# Editing an antibody against putative oocyte-secreted protein 1 homolog

The target is putative oocyte-secreted protein 1 homolog, from Eutheria: MKTILGFKGLFYLHSLIWTCAGDWSAIQVHCTQFWFFARIKPTIFYNLYVNPDEVFLGDGCHVTHVLPNVYYEFFYHPHDCGIVTQPLQEVLLLKTKIRYISRDSTVRSEMPLSCVVHKQKCQ

The starting antibody Fv, numbered sequentially along each chain, is: VH: QVQLQQSGPRLVRPSQTLSLTCAISGDSVSSKTALWSWIRQSPSRGLEWLGRTYLGQKWYNDYAVSVKSRITVNPDTSRNQFTLQLNSVTPEDTALYYCARLFVRSFIFAFDYWGQGTLVTVSS VL: QSALTQPASVSGSPGQSITISCTGTSSNIGRYDTVSWYQQHPDKAPKVLLYDVSKRPSGVSSRFSGSKSGNTASLTISGLQAEDQADYHCSSESIEAPNVFGGGTKLTVL

The predicted pose of the binder on its target:
Amino acid sequence: MKTILGFKGLFYLHSLIWTCAGDWSAIQVHCTQFWFFARIKPTIFYNLYVNPDEVFLGDGCHVTHVLPNVYYEFFYHPHDCGIVTQPLQEVLLLKTKIRYISRDSTVRSEMPLSCVVHKQKCQ
Amino acid sequence: QVQLQQSGPRLVRPSQTLSLTCAISGDSVSSKTALWSWIRQSPSRGLEWLGRTYLGQKWYNDYAVSVKSRITVNPDTSRNQFTLQLNSVTPEDTALYYCARLFVRSFIFAFDYWGQGTLVTVSS
Amino acid sequence: QSALTQPASVSGSPGQSITISCTGTSSNIGRYDTVSWYQQHPDKAPKVLLYDVSKRPSGVSSRFSGSKSGNTASLTISGLQAEDQADYHCSSESIEAPNVFGGGTKLTVL
């Protein structure tokens, strides 16, 4: 369970970061107003070992980098992948999801992701 | 091994367009882990980031506010290169121009490969 | 001027340690952990020394270390050697621009 925390600090939502929870996170999310980054372990979904062509960011964005048997990475523009921008007081909240779509079965799973971007004040 | 090889004229007259090309070997301009950038250097201003092009779900550009009205950075996928065009140059645009790769992998953000540099002089 | 402030010059003797500061604001260094450092010898392109504040690329000596506190990042060179004489540049992401640079620091080895 994750609380709302910051971009690289204390503003996390759901699966952003677990600084107090330790090093066993299967997912890390970082963003700025210029990019969105997510890194997942192939074991992110319980009882599954996902392949890089079975996992997507948002509305169909493929993995951008694979470190075999360690993790998969997504690096995209904040307007890519159907990422939703929700303005809040001092921040923008970027909302999306990791989707698993099995190649050889009807198994599907999703994990919501969010990331906080600190806005320049005004405007 | 990635190499960035620059080309283009070294002397440009005021009000003309500065055009430079950066040819890439050892990587693809369409790489999803690279943002292809132009940076210039002058004694008075040091290193100055100008702009970039990169491929997400589509091609994106980001430009420095200082040159945004005059700059264009384009990929050329068929030749595996990217270009800089800077319009309406003045002597203040005289600088050593570099192309560079901003590499993004495993949360690494660094300009890890640079072209050799092209000293462009803007004068009559 | 430069979005990030560096001292114009720093000097040290062989074997000593020196530190180069890079000061920004809460809009750049204070917000992001993407500070990088570049070494530039005369007539050469910059070469990455550190990224993400303190991480070293393969092939960069462990004599180079980095840190950050608040709005200030620091590059420390221990065991100073003659070949360390060069210009040093810092860079960070910013709210206003994807990348901003410091004004550069000339290191002289005495």
């Amino acid at each position: 369970m994750k609380t709302i925390l910051g971009f690289k600090g204390l503003f996390y939502l759901h699966s952003l970061i677990w600084t107090c929870a330790g090093d066993w996170s299967a997912i890390q999310v970082h963003c700025t107003q210029f990019w969105f980054f997510a890194r997942i372990k192939p074991t992110i979904f319980y009882n599954l070992y996902v392949n890089p062509d079975e996992v997507f960011l948002g509305d169909g964005c493929h993995v951008t980098h694979v470190l075999p048997n360690v993790y998969y990475e997504f690096f995209y523009h904040p307007h890519d992948c159907g990422i939703v921008t929700q303005p809040l007081q001092e921040v923008l909240l970027l909302k999306t999801k990791i989707r698993y779509i099995s190649r050889d079965s009807t198994v599907r799973s999703e994990m919501p992701l969010s990331c906080v971007v600190h806005k320049q004040k005004c405007q | 091994q990635v190499q960035l090889q620059q080309s283009g004229p070294r002397l440009v007259r005021p009000s003309q367009t500065l055009s430079l090309t950066c040819a890439i070997s050892g990587d693809s301009v369409s790489s999803k882990t690279a943002l292809w950038s132009w940076i210039r250097q002058s004694p008075s201003r040091g290193l100055e980031w100008l702009g970039r092009t990169y491929l997400g779900q589509k091609w994106y550009n980001d430009y420095a506010v200082s040159v945004k009205s005059r700059i264009t950075v384009n990929p050329d996928t068929s030749r595996n290169q990217f270009t800089l065009q800077l319009n309406s140059v003045t002597p203040e645009d005289t600088a050593l121009y570099y192309c560079a790769r901003l590499f993004v992998r495993s949360f690494i953000f660094a300009f890890d490969y640079w072209g050799q540099g092209t000293l462009v002089t803007v004068s009559s | 001027q430069s979005a990030l402030t560096q001292p114009a010059s720093v000097s040290g003797s062989p074997g000593q340690s020196i530190t180069i500061s890079c000061t920004g604001t809460s809009s750049n260094i204070g917000r992001y952990d993407t500070v990088s450092w570049y070494q530039q010898h005369p007539d050469k392109a910059p070469k990455v020394l550190l990224y993400d504040v303190s991480k070293r690329p393969s092939g960069v000596s462990s004599r180079f270390s980095g840190s950050k506190s608040g709005n200030t990042a620091s590059l420390t060179i221990s065991g100073l050697q003659a070949e360390d004489q060069a210009d040093y540049h810092c860079s960070s992401e910013s709210i206003e621009a994807p990348n901003v640079f410091g004004g550069g620091t000339k290191l002289t080895v005495l």

All structures and effects on binding described here are computed by a model rather than measured.

## Light-chain CDR1 and heavy-chain CDR3

The first step combines heavy-chain T33P with light-chain R31L+Y32F, and predicted binding stays about the same. Pro33 rests against target Phe75, whereas threonine met His65. Leu31 still touches target His118 but lacks arginine's hydrogen bond, and Phe32 only grazes target Thr32. New contacts elsewhere may offset these losses. The starting antibody remains the working design, which changes only when a step improves on it.

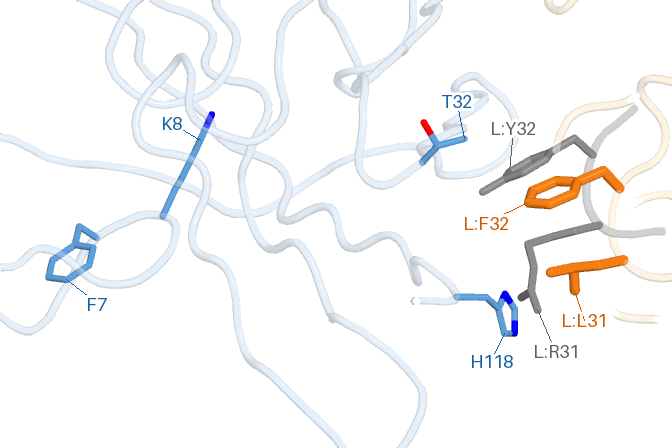
Light-chain R31L+Y32F near target Thr32 and His118, with old side chains gray, new ones orange and target residues blue. Only one of the repeated predictions is pictured each time, with dashes for its possible hydrogen bonds; the text counts only contacts that most of the models share.

With heavy-chain R105N+S106K and light-chain E93V, the modelled interaction gets much weaker. Beforehand, Arg105 lies against target His65, Ser106 hydrogen-bonds to target Glu73, and Glu93 bonds to target Trp35. The variant cannot be placed reliably, so its contacts are unknown. Valine cannot supply glutamate's bond, and lysine may be too long for serine's space.

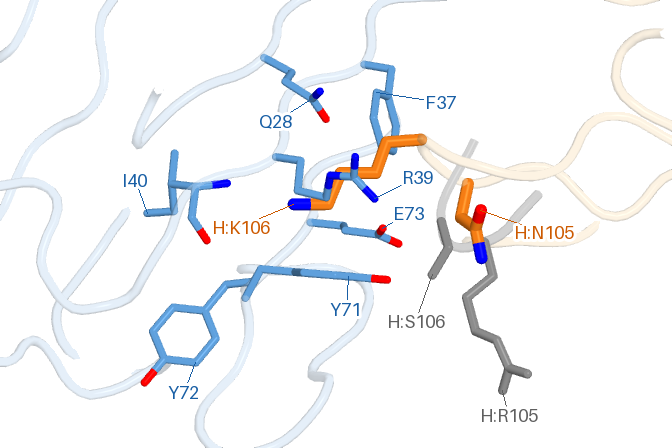
Heavy-chain R105N+S106K, laid onto the working design's pose, near target Phe37, Arg39 and Glu73.

Light-chain R31Q+A97E is predicted to bind better, and both edits enter the working design. Gln31 stays against target His118 without the hydrogen bond, while Glu97, like alanine, only brushes target Phe34. These contacts do not explain the gain.

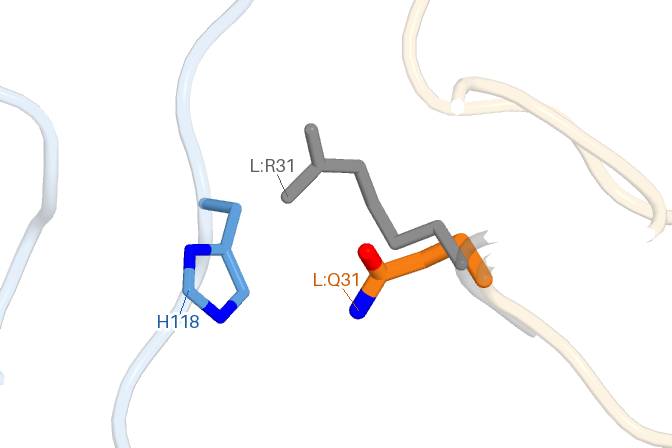
Light-chain R31Q beside target His118.

## The target's aromatic strand residues

Heavy-chain K58G+V104K makes the modelled interaction far weaker. Gly58 gives up a marginal contact with target Asp80. Lys104 reaches target Phe75 as valine did, but heavy-chain Leu35 loses that ring. A long, charged side chain probably suits this hydrophobic spot poorly, though glycine may also loosen its own loop.

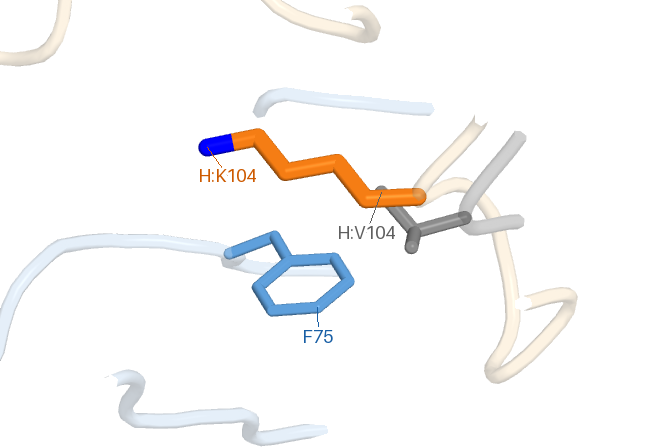
Heavy-chain V104K beside target Phe75.

Next come heavy-chain K58Y+F109M and light-chain E93S, and the variant is predicted to bind much worse. Phe109 spans target Trp35 and Phe75, whereas Met109 reaches only Trp35. Ser93 loses the hydrogen bond to that tryptophan, Tyr58 remains peripheral, and the antibody shifts on the target. A looser hold on the aromatic pair is a plausible cause.

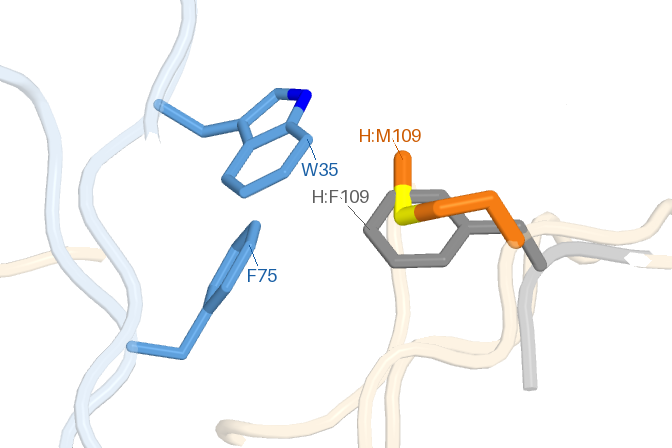
Heavy-chain F109M with target Trp35 and Phe75.

Pairing heavy-chain K32T+F107T with light-chain P98W sharply weakens the modelled interaction. In the working design, Phe107 lies across target Gln28, His30, Phe37 and Arg39, while Lys32 meets target Thr64 and Pro98 meets target Phe34. No dependable pose emerges for the variant. Threonine may be too small to replace the ring, or tryptophan too bulky to replace proline.

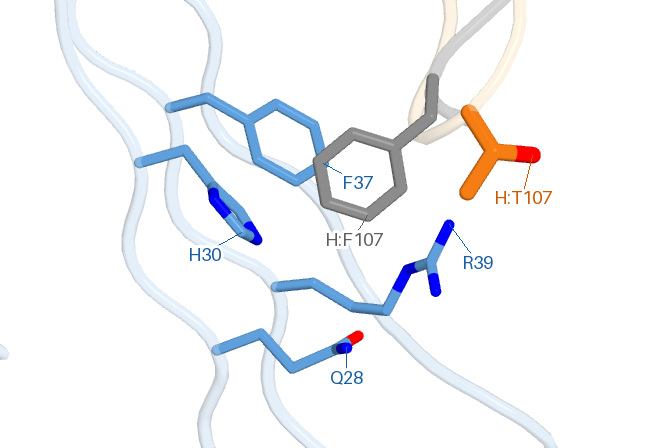
Heavy-chain F107T, laid onto the working design's pose, with target Gln28, His30, Phe37 and Arg39.

## The interface rim and heavy-chain CDR2

Heavy-chain T33L with light-chain E96N leaves predicted binding essentially unchanged. Both positions go from glancing to closer contact: Leu33 settles against target His65, and Asn96 hydrogen-bonds to target Gln120. Added contacts need not bring a gain, and neither edit is kept.

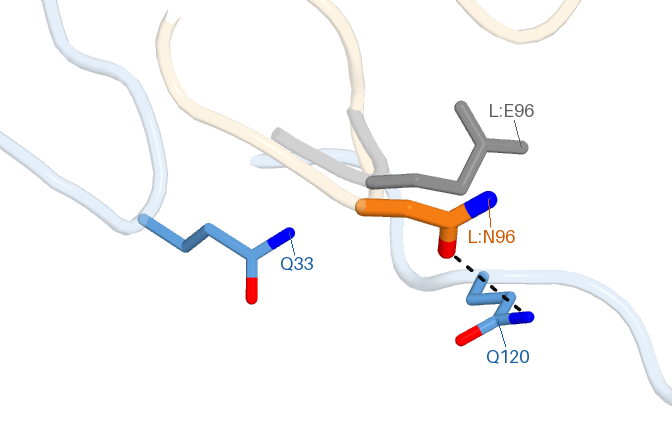
Light-chain E96N near target Gln33 and Gln120.

After heavy-chain Y60Q+F107S, the antibody is predicted to bind far worse. Gln60 preserves tyrosine's contact with target His77 and its hydrogen bond to target Asp80. Ser107, however, abandons the broad patch that phenylalanine covered and merely skims target Arg39. That loss is the likelier cause, although the edits are not tested separately.

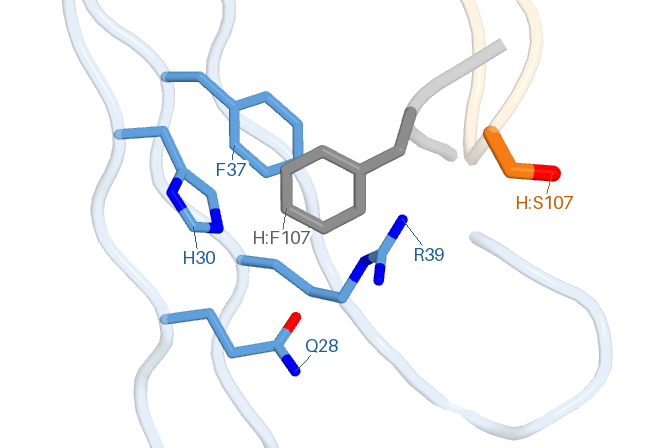
Heavy-chain F107S with target Gln28, His30, Phe37 and Arg39.

Heavy-chain Q57F with light-chain E96D gives a much weaker modelled interaction. Gln57 fits among target Cys61, Tyr76, Asp80 and Cys81, hydrogen-bonding to the Cys81 backbone. A phenyl ring cannot make that bond, and the Tyr76 and Cys81 contacts disappear. Asp96 sits against target Gln120, so suspicion falls mainly on the lost glutamine.

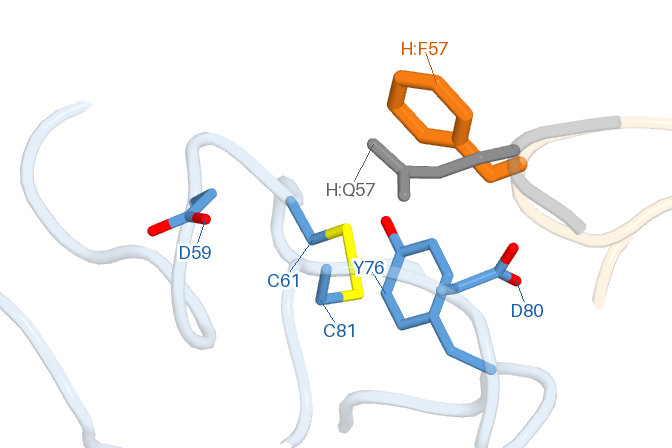
Heavy-chain Q57F among target Cys61, Tyr76, Asp80 and Cys81.

## The CDR3 loops of both chains

The heavy-chain K32L+L35F+S106N variant is predicted to bind much worse. Leu32 lets go of target Thr64, while Phe35 keeps leucine's contact with target Phe75. Asn106 loses serine's backbone and side-chain hydrogen bonds to target Glu73, suggesting that a larger residue keeps this loop from seating closely.

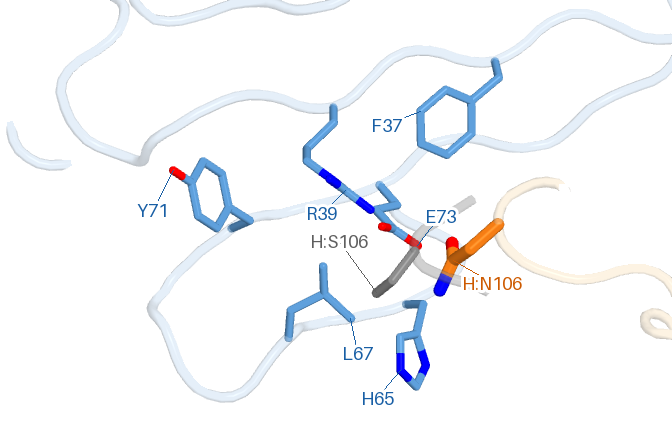
Heavy-chain S106N near target Phe37, Arg39, His65 and Glu73.

Light-chain E96D+P98S makes the modelled interaction stronger, and the working design takes both edits. Locally little changes: Asp96 remains at the fringe, and Ser98 leans on target Phe34 as proline did. Elsewhere, heavy-chain Ser106 trades its side-chain bond to target Glu73 for a backbone bond to target Arg39. Heavy-chain Asp62 and Phe107 now reach target Phe34 and Trp35, respectively. The gain may come from this resettling.

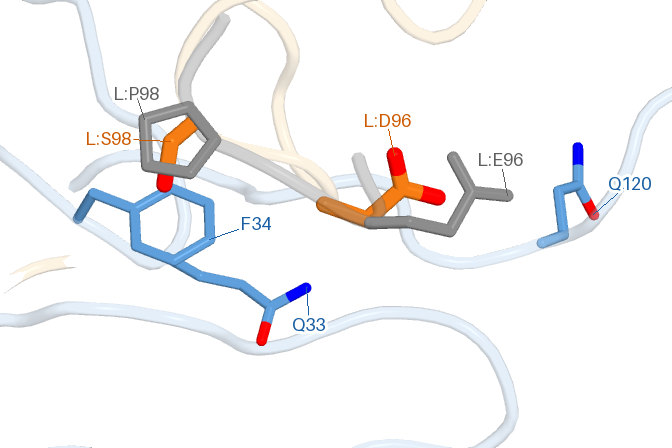
Light-chain E96D+P98S near target Gln33, Phe34 and Gln120.

With heavy-chain F103Y+R105G and light-chain D96E, the antibody is predicted to bind better, and this becomes the working design. Tyr103 comes just within reach of target His65. Gly105 gives up most of arginine's contact with that histidine, which heavy-chain Thr33 now meets. The restored Glu96 hydrogen-bonds to the backbone of target Gln120. Its extra reach or glycine's flexibility could help, but neither is isolated.

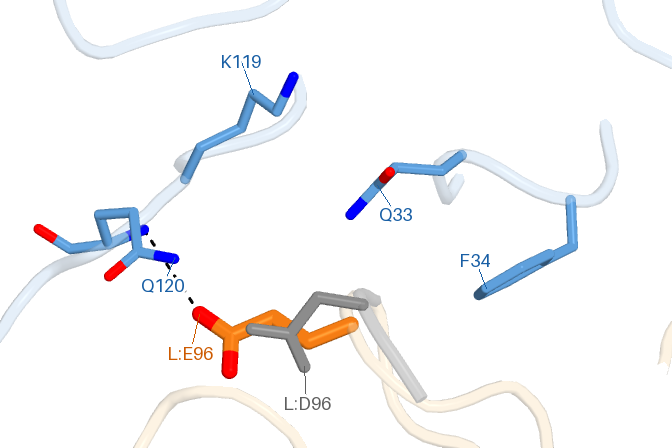
Light-chain D96E near target Gln33, Phe34, Lys119 and Gln120.

Under heavy-chain V104M+G105R, the modelled interaction gets far weaker. Met104 touches target Trp35 as well as Phe75, and Arg105 hydrogen-bonds to target His65. Yet heavy-chain Phe109 loses target Phe75, and heavy-chain Ser106 loses its backbone bond to target Arg39. The larger side chains appear to gain contacts at their neighbours' expense.

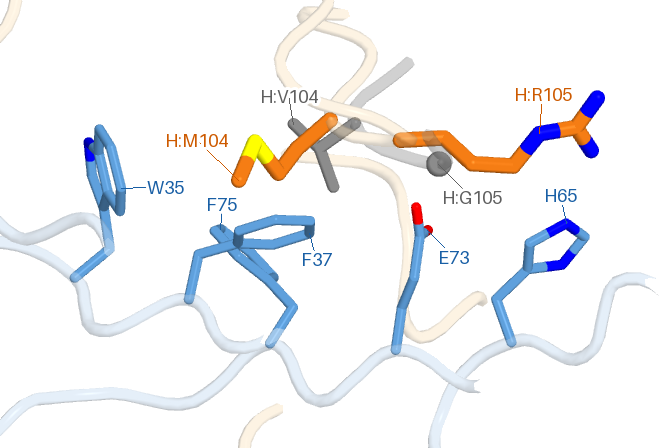
Heavy-chain V104M+G105R with target Trp35, His65 and Phe75.

Heavy-chain S106G with light-chain S98P is predicted to bind about as well as the working design, which stays in place. Gly106 retains the backbone bonds to target Arg39 and Glu73, and Pro98 still meets target Phe34. The backbone at heavy-chain position 106 therefore seems to matter more than serine's hydroxyl.

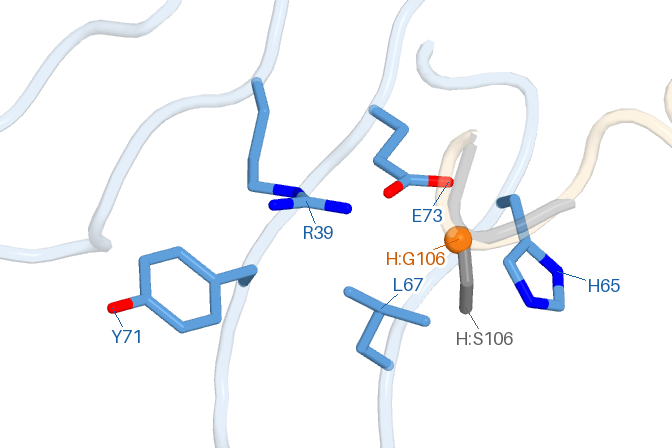
Heavy-chain S106G near target Arg39 and Glu73.

Heavy-chain Y60N+G105N leads to much worse predicted binding and is set aside. Before the edits, Tyr60 lies against target His77 and hydrogen-bonds to target Asp80, while Gly105 makes only faint contact. The variant's placement is too uncertain to interpret. Asparagine may be too short at position 60, or may constrain the loop at 105.

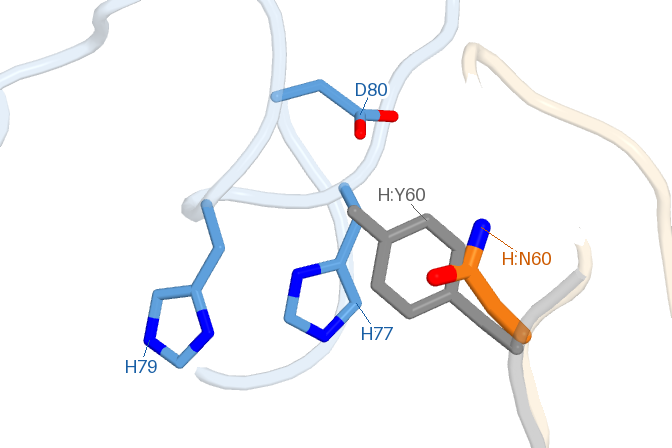
Heavy-chain Y60N, laid onto the working design's pose, near target His77, His79 and Asp80.

## The whole interface

The best design carries heavy-chain F103Y+R105G and light-chain R31Q+A97E+P98S. It is predicted to bind far better than the start, with a confidently modelled interface.

Its sequence is: VH: QVQLQQSGPRLVRPSQTLSLTCAISGDSVSSKTALWSWIRQSPSRGLEWLGRTYLGQKWYNDYAVSVKSRITVNPDTSRNQFTLQLNSVTPEDTALYYCARLYVGSFIFAFDYWGQGTLVTVSS VL: QSALTQPASVSGSPGQSITISCTGTSSNIGQYDTVSWYQQHPDKAPKVLLYDVSKRPSGVSSRFSGSKSGNTASLTISGLQAEDQADYHCSSESIEESNVFGGGTKLTVL

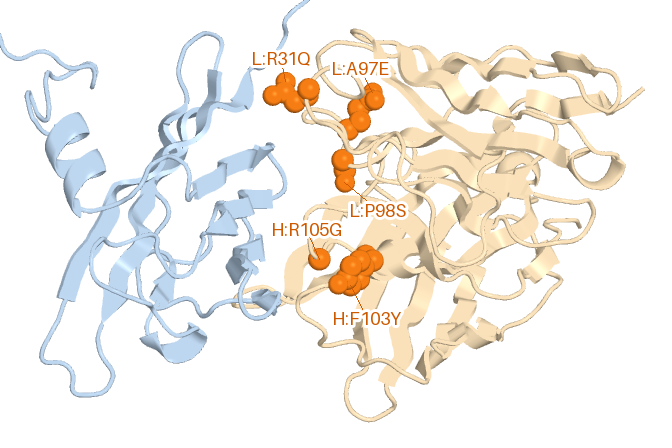
The final complex, with the target pale blue, the antibody pale orange and side chains that differ from the start as orange spheres.

Because every step combines edits, the preferences at single positions are inferences. The predictions favor a hydrophobic heavy-chain core, with Phe107 over target His30, Trp35 and Phe37, Phe109 bridging target Trp35 and Phe75, and compact Val104 against that same Phe75. They also favor a small residue, serine or glycine, at heavy-chain 106, whose backbone can then bond to target Arg39 and Glu73. Glycine suits neighbouring position 105.

Around this core, the predictions favor side chains that form hydrogen bonds: heavy-chain Gln57 and Tyr60 at the target's Asp80 and Cys81 loop, and light-chain Glu93 at target Trp35. Heavy-chain 33 and light-chain 31 and 96 tolerate more variety, and light-chain 98 accepts serine or proline. The heavy-chain changes they disfavor are removing the rings at 60, 107 or 109, replacing the amide at 57 with a nonpolar ring, and lengthening the side chains at 104 or 106.